The starting design is an 83-residue minibinder with two helices: QSRSEELYWQILSLESDFLDYQEDHNALVGILKAHGNPDDSPIIVDLRKEYRKVKKEYLAENKSLKAQLAEAEAEEAEEEEEQ

Its target is a MarR-family DNA-binding transcriptional regulator from Actinomycetes: MGFSGPKIHCGLPLIGAVVDRLLGSDLAADPAFLLARARAVTSGTANARLAPFQLKVRSLSVLWLAGQGIGPSQRELSEFLGLDPSQVVALVDDLQRRGLVERRPDERDRRSRIIVATPAGRELLQQALTEVRAAGDTSFAALTGHERKTLTELLTKVAFGGRPAAQ

The two are predicted to dock like this:
């Protein structure tokens, strides 16, 4: 029973050699493909910097929203982050076990809980956000500041159905 | 950091990595099919073969880690009773 199998290595290393041979294809210019590849590359960089905090981008996203003072419900987290409800429960469970978030009754709907960062959670969040900023500088190093701003505007249109970024 | 806390992180990390891989795999297969590669095309067959291999390895490691976590939790509960 307890034999440890090979470690899982996420998608992009498995694709690298194929990408080199296929860069001239119609696939390599497809925006949906480019989005998927860019997400995988940027997530890998961020996750590497978050590992010392025992966080991944998904769990950081939950902690980040919990630290906004808005008190999101688990349903709101699931919908905004695009995660299955079971994924959200697992992420919140881990953060709560570590004393970084709390579940509280939702004043708007007593059958649901809101997720609120603790003082320790907000402190860890600030440290983690410094590393995410550094990861972003690495991931977008090939872009100018203007290009990074334009990319944000374009991705916002795609991600939120044409709603503008905040002011 | 206790053994159970480390195992819990390893399980969460493994599950998160597999979900990322699964999402990437599904997206790539969907894009390739939209570009005229039916299910029996060599590239899709090869991608699905690799997916099955990775999933098998994931399921085995996830099961092993969960068994180790249960063991660590039982040992730690006994130690707490003695103190």
């Amino acid at each position: 029973m307890g034999f440890s199998g090979p470690k899982i290595h996420c998608g992009l290393p498995l694709i690298g050699a194929v990408v080199d041979r296929l860069l001239g294809s119609d696939l390599a210019a497809d925006p949906a493909f480019l989005l998927a590849r860019a997400r995988a590359v940027t997530s890998g960089t961020a996750n590497a910097r978050l590992a010392p905090f025992q966080l991944k981008v998904r769990s950081l996203s939950v902690l980040w929203l919990a630290g906004q003072g808005i008190g999101p419900s688990q349903r709101e987290l699931s919908e905004f982050l695009g995660l299955d409800p079971s994924q959200v429960v697992a992420l919140v469970d881990d953060l709560q076990r570590r004393g970084l978030v709390e579940r509280r009754p939702d004043e708007r709907d007593r059958r649901s809980r809101i997720i609120v960062a603790t003082p320790a959670g907000r402190e860890l969040l600030q440290q983690a956000l410094t590393e995410v900023r550094a990861a972003g500088d690495t991931s977008f190093a090939a872009l100018t500041g203007h290009e990074r701003k334009t990319l944000t505007e374009l991705l916002t249109k795609v991600a939120f159905g044409g709603r503008p970024a905040a002011q | 950091q206790s053994r159970s806390e480390e195992l819990y992180w390893q399980i969460l990390s493994l599950e998160s990595d597999f979900l990322d891989y699964q999402e990437d795999h599904n997206a790539l297969v969907g894009i390739l099919k939209a570009h005229g590669n039916p299910d029996d095309s060599p590239i899709i067959v090869d991608l699905r073969k690799e997916y099955r291999k990775v999933k098998k390895e994931y399921l085995a490691e996830n099961k092993s880690l969960k068994a180790q976590l249960a063991e660590a939790e039982a040992e730690e509960a006994e130690e707490e009773e003695e103190q």

All structures and binding outcomes here are computed, and none is measured.

The binder's first helix supplies most of the interface. At its center, D17 forms a salt bridge with target K56, D20 and E23 with target R58, and D24 with target R39. Toward one end, binder W9 lies against target Q54, L55 and K56. Toward the other, binder I31 meets target L27, A32 and F33.

The first design changes D to E at positions 17 and 24, and predicted affinity is much lower. The aspartates pair with target K56 and R39, whereas the variant has no reliable placement. Glutamate keeps the charge, so its extra length may be the problem at one or both sites.

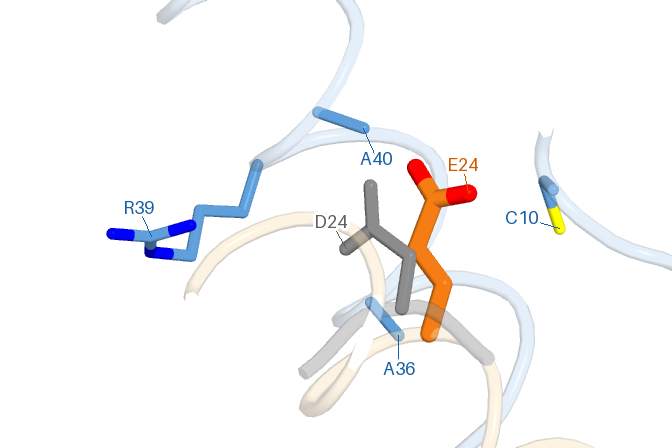
D to E at position 24 near target R39, with the old side chain gray, the new one orange and target residues blue. These views use one predicted model apiece and draw its polar contacts as dashes; the discussion ignores those that don't recur across predictions.

With L to F at position 19 and E to I at position 23, the modelled interface improves greatly. F19 keeps leucine's contact with target Q87 and adds R58 and L83. I23 gives up a salt bridge and only grazes target R39 and R58, while binder S16 loses its backbone hydrogen bond to R58. Broader packing or less crowding of negative charge could explain the gain. Both replacements carry forward.

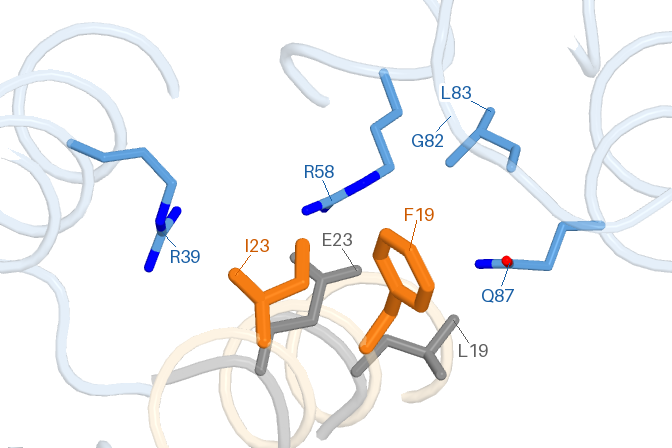
L to F at position 19 and E to I at position 23, with target R39, R58, L83 and Q87.

Changing S to Q at position 13 and E to I at position 61 is strongly disfavored by the calculation. Binder S13 hydrogen-bonds to target K56, and E61, on the second helix, has no stable partner. The variant's pose is uncertain; glutamine may be too long for the serine's site.

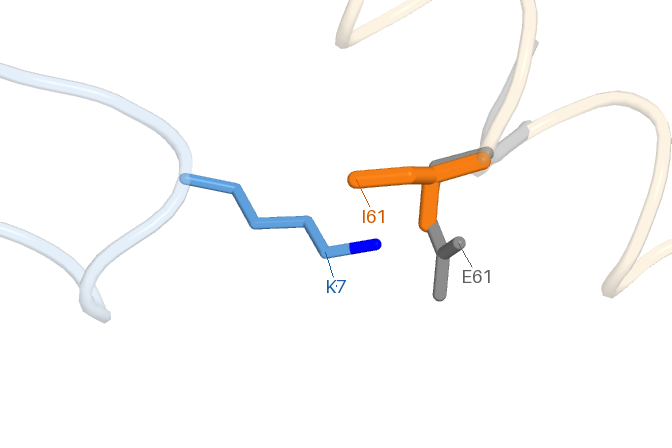
E to I at position 61, overlaid on the earlier design's pose near target K7.

The design with Y to W at position 8, F to L at position 18 and D to E at position 20 comes out far behind in the prediction. Beforehand, Y8 rests on target R97, F18 brushes target I8, and D20 bridges target R39 and R58. No dependable pose emerges, perhaps because a longer acid fits poorly between the arginines.

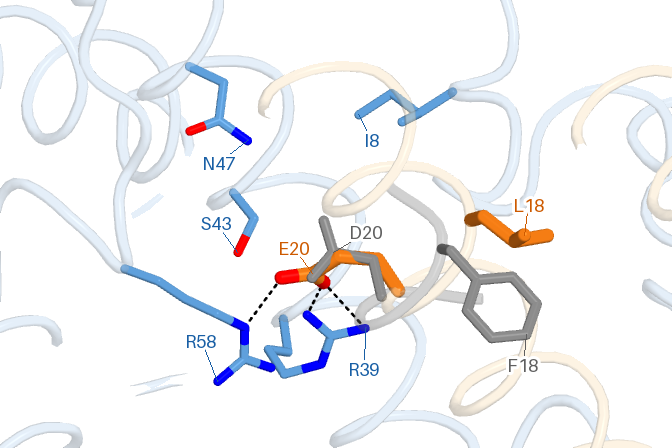
D to E at position 20 and F to L at position 18, with target I8, R39 and R58.

After E to D at position 6 and D to A at position 20, predicted affinity is far lower. The binder's placement becomes unclear. E6 has no consistent contact, so the likelier cause is the loss of D20's salt bridges to target R39 and R58, which alanine cannot make.

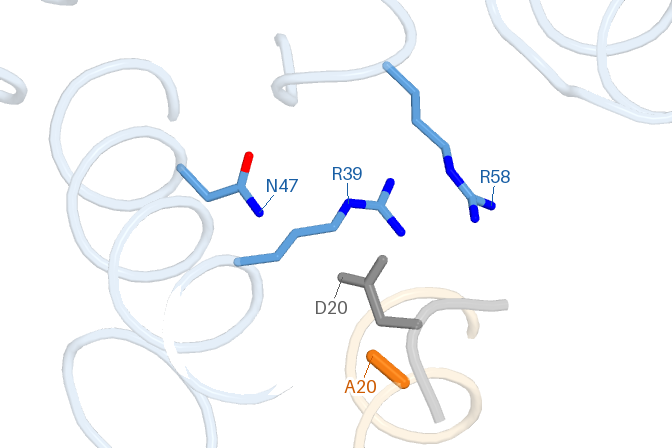
D to A at position 20, with target R39, N47 and R58.

Combining S to T at position 13, F to D at position 19 and D to N at position 24 makes the modelled interface deteriorate sharply. The original residues provide a hydrogen bond to target K56, packing around target L83 and a salt bridge to target R39. Losing the ring or the charge at 24 could matter, but there is no trustworthy pose to inspect.

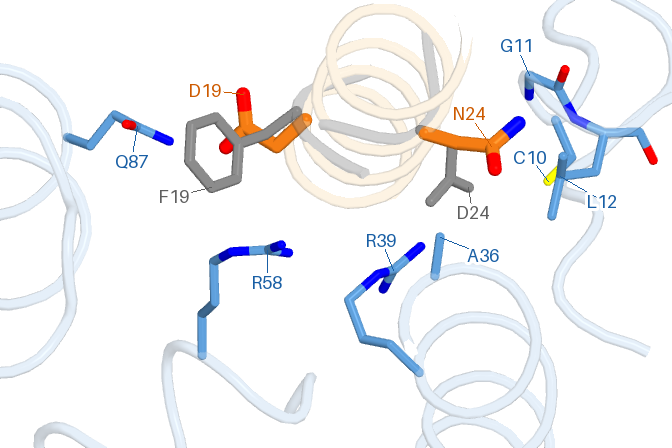
D to N at position 24 and F to D at position 19, overlaid on the earlier design's pose beside target R39, R58 and Q87.

Next, D to Q at position 20, I to Y at position 23 and I to V at position 31 are heavily disfavored by the calculation. The new contacts are unresolved. Glutamine lacks the charge that pairs with target R39 and R58, tyrosine adds bulk beside them, and valine offers less surface to target A32 and F33.

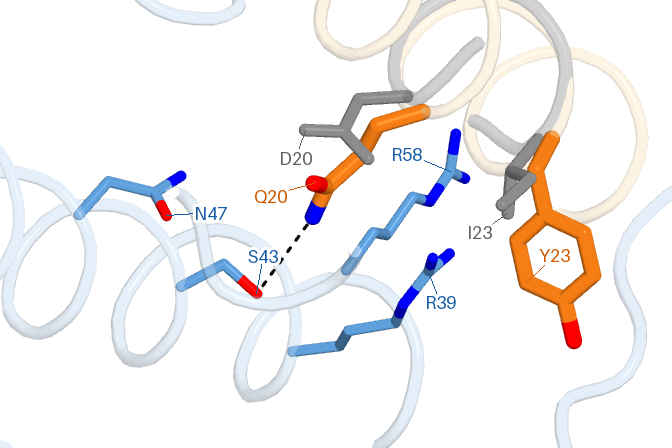
D to Q at position 20 and I to Y at position 23, with target R39 and R58.

Replacing W to Q at position 9, F to Q at position 19 and D to E at position 20 gives much lower predicted affinity. W9 covers target A51, Q54, L55 and K56, and F19 covers target R58, L83 and Q87. The variant cannot be placed with confidence, plausibly because it loses both rings while lengthening a central acid.

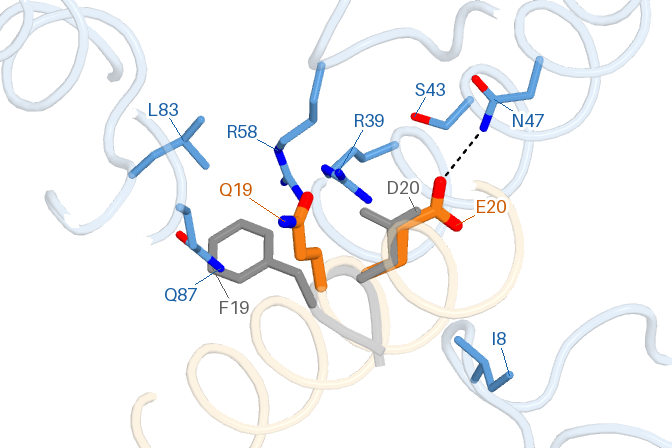
D to E at position 20 and F to Q at position 19, with target R39, R58, L83 and Q87.

The design with Y to H at position 8, S to D at position 16 and L to W at position 28 comes out ahead in the prediction. H8 retains packing against target R97 and adds a hydrogen bond. D16 gains salt bridges to target K56 and R58, plus a backbone hydrogen bond to R58. W28 rests on target F33, whereas leucine touched target L12, and the binder's own L12 now reaches target D94. Another acid plausibly suits this basic patch, though no replacement is isolated. All three enter the best design so far.

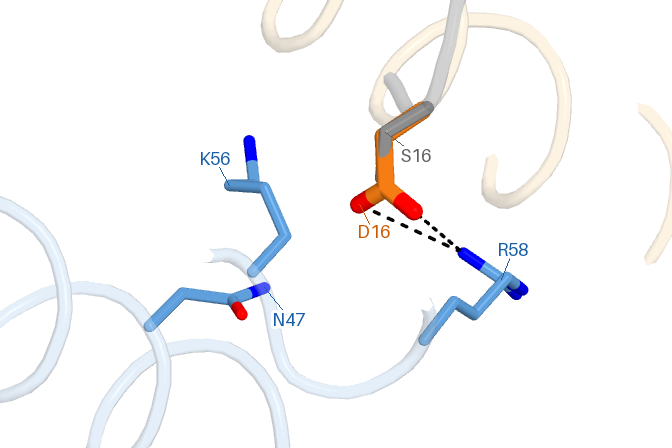
S to D at position 16, with target N47, K56 and R58.

With W to K at position 9, D to W at position 17 and H to R at position 35, the modelled interface deteriorates severely. W9 and D17 both engage target K56, and H35 hydrogen-bonds to target D30. The variant has no settled pose; adding positive charge near K56 while removing an acid may cause repulsion.

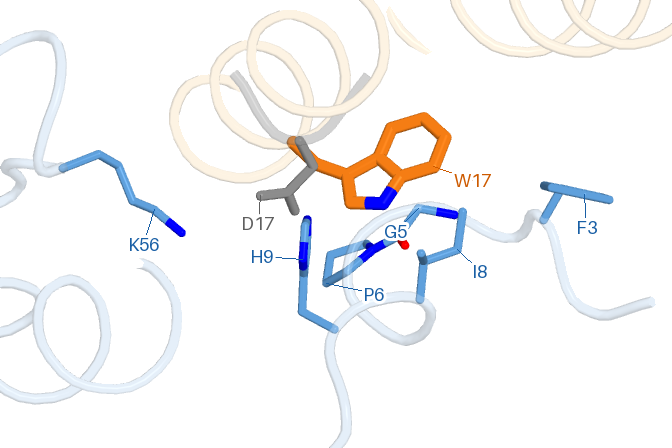
D to W at position 17, with target F3, I8 and K56.

Changing E to Q at position 50 and K to R at position 53 leaves predicted affinity about the same. Neither second-helix position holds a lasting target contact before or after, although binder H35 gains packing against target D30. The replacements are not kept.

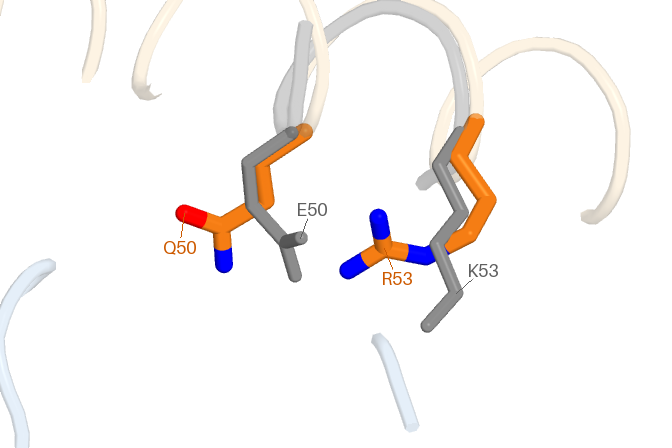
E to Q at position 50 and K to R at position 53, with no target residue close enough to draw.

The combination of E to D at position 6, L to Y at position 12 and D to P at position 17 falls far behind in the prediction. Beforehand, E6 skims target Q54, L12 touches target K56 and D94, and D17 meets target F3 and K56. The new placement is uncertain. Proline cannot form the salt bridge and probably distorts the helix.

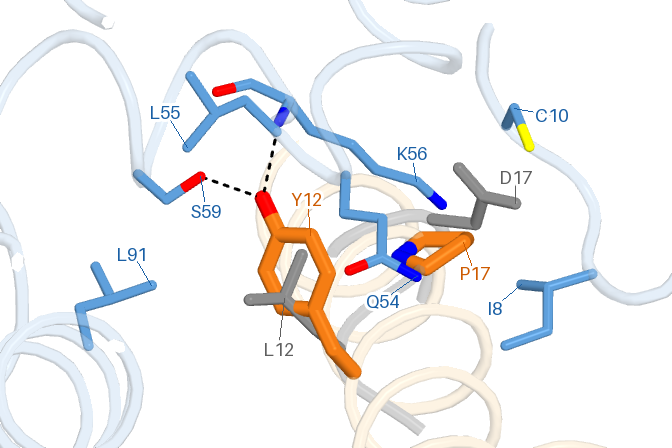
L to Y at position 12 and D to P at position 17, with target I8, L55 and K56.

For H to A at position 8, L to K at position 12 and D to Y at position 16, predicted affinity is much lower. No convincing pose remains. Alanine cannot reproduce H8's hydrogen bond to target R97, nor tyrosine D16's salt bridges, and lysine may repel target K56.

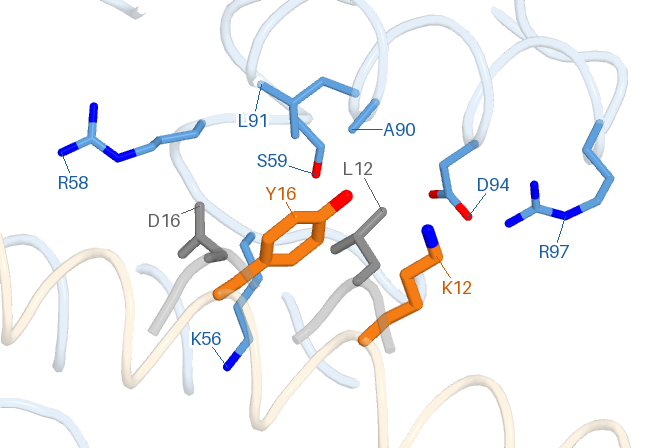
D to Y at position 16 and L to K at position 12, with target K56, R58 and D94.

Pairing W to Y at position 9 with D to I at position 24 is strongly disfavored by the calculation. The smaller ring keeps only target Q54, and I24 trades the salt bridge with target R39 for a glancing contact with target C10. Binder Q1 and L12 also lose their contacts with target Q54 and D94, respectively. Both replacements may contribute.

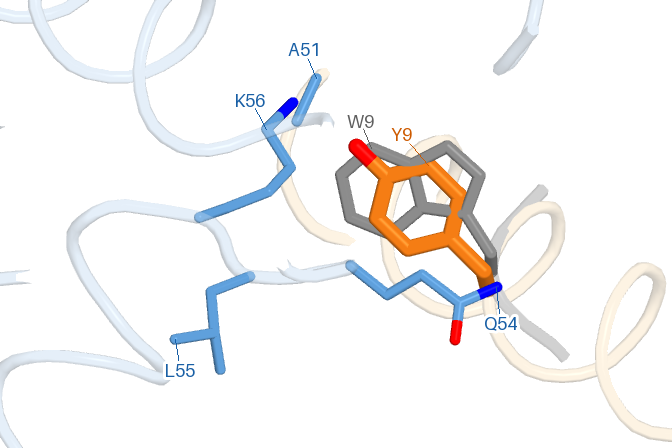
W to Y at position 9, with target A51, Q54, L55 and K56.

With Q to M at position 1, D to S at position 16 and D to N at position 20, the modelled interface deteriorates greatly. M1 touches target Q54 without the former hydrogen bond. S16 retains only packing against target K56, and N20 makes a hydrogen bond to target R58 in place of salt bridges. Neutral polar groups appear to be poor substitutes for these acids.

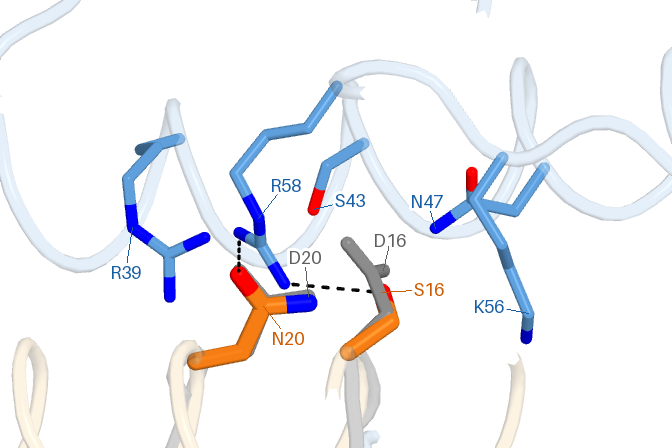
D to N at position 20 and D to S at position 16, with target R39, K56 and R58.

Changing F to L at position 19, Q to K at position 22 and K to R at position 55 gives higher predicted affinity, and all three are kept. L19 holds target R58 and Q87 but loses L83, while binder positions 22 and 55 have no persistent contacts either way. The contacts do not explain the gain, but leucine's return suggests that position 19 does not need a ring.

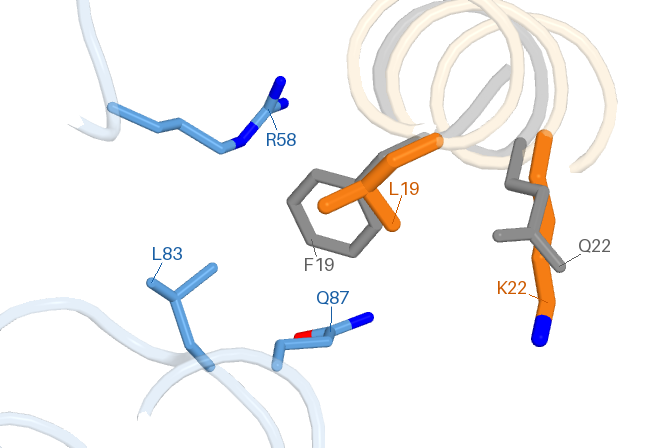
F to L at position 19 and Q to K at position 22, with target R58, L83 and Q87.

The design with W to L at position 9 and I to L at position 31 comes out far behind in the prediction. L9 reaches only target Q54, while L31 keeps target A32 and F33 and adds L27. The binder shifts, bringing its L12 against target A90 and its H35 against target L27. These additions apparently cannot offset losing tryptophan's broad surface.

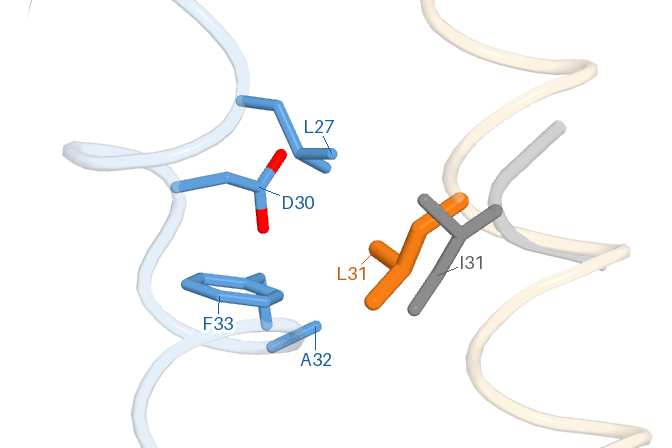
I to L at position 31, with target L27, D30, A32 and F33.

The best design overall differs from the start by H8, D16, K22, I23, W28 and R55, and its predicted affinity is much higher: QSRSEELHWQILSLEDDFLDYKIDHNAWVGILKAHGNPDDSPIIVDLRKEYRKVRKEYLAENKSLKAQLAEAEAEEAEEEEEQ

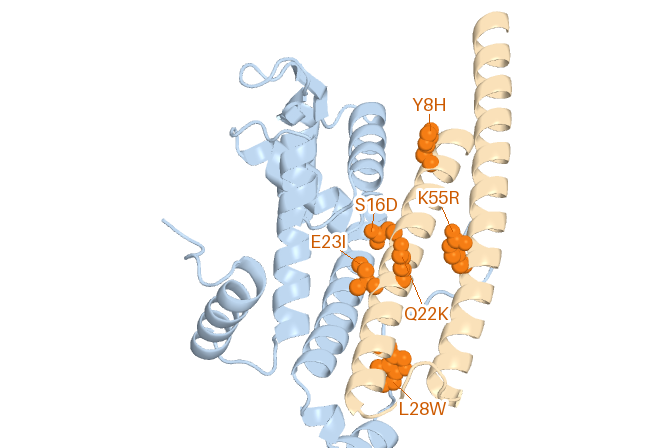
The final complex, with the target pale blue, the binder pale orange and side chains that differ from the start as orange spheres.

The predictions favor a helix presenting short acids to the target's basic patch. In the confidently modelled final interface, binder D16 pairs with target K56 and R58, D17 with K56, D20 with R39 and R58, and D24 with R39. Around them, the favored packing comes from a broad W9 over target A51 and Q54 to K56, a nonpolar residue at 19 against target R58 and Q87, and W28 and I31 around target F33. Polar binder residues Q1, H8, S13 and H35 hydrogen-bond to target Q54, R97, K56 and D30, respectively.

The calculations argue against shrinking W9, neutralizing or lengthening the central aspartates, and placing proline in the first helix or lysine beside target K56. Because every design combines replacements, these preferences remain inferences, best supported at binder positions 9 and 20.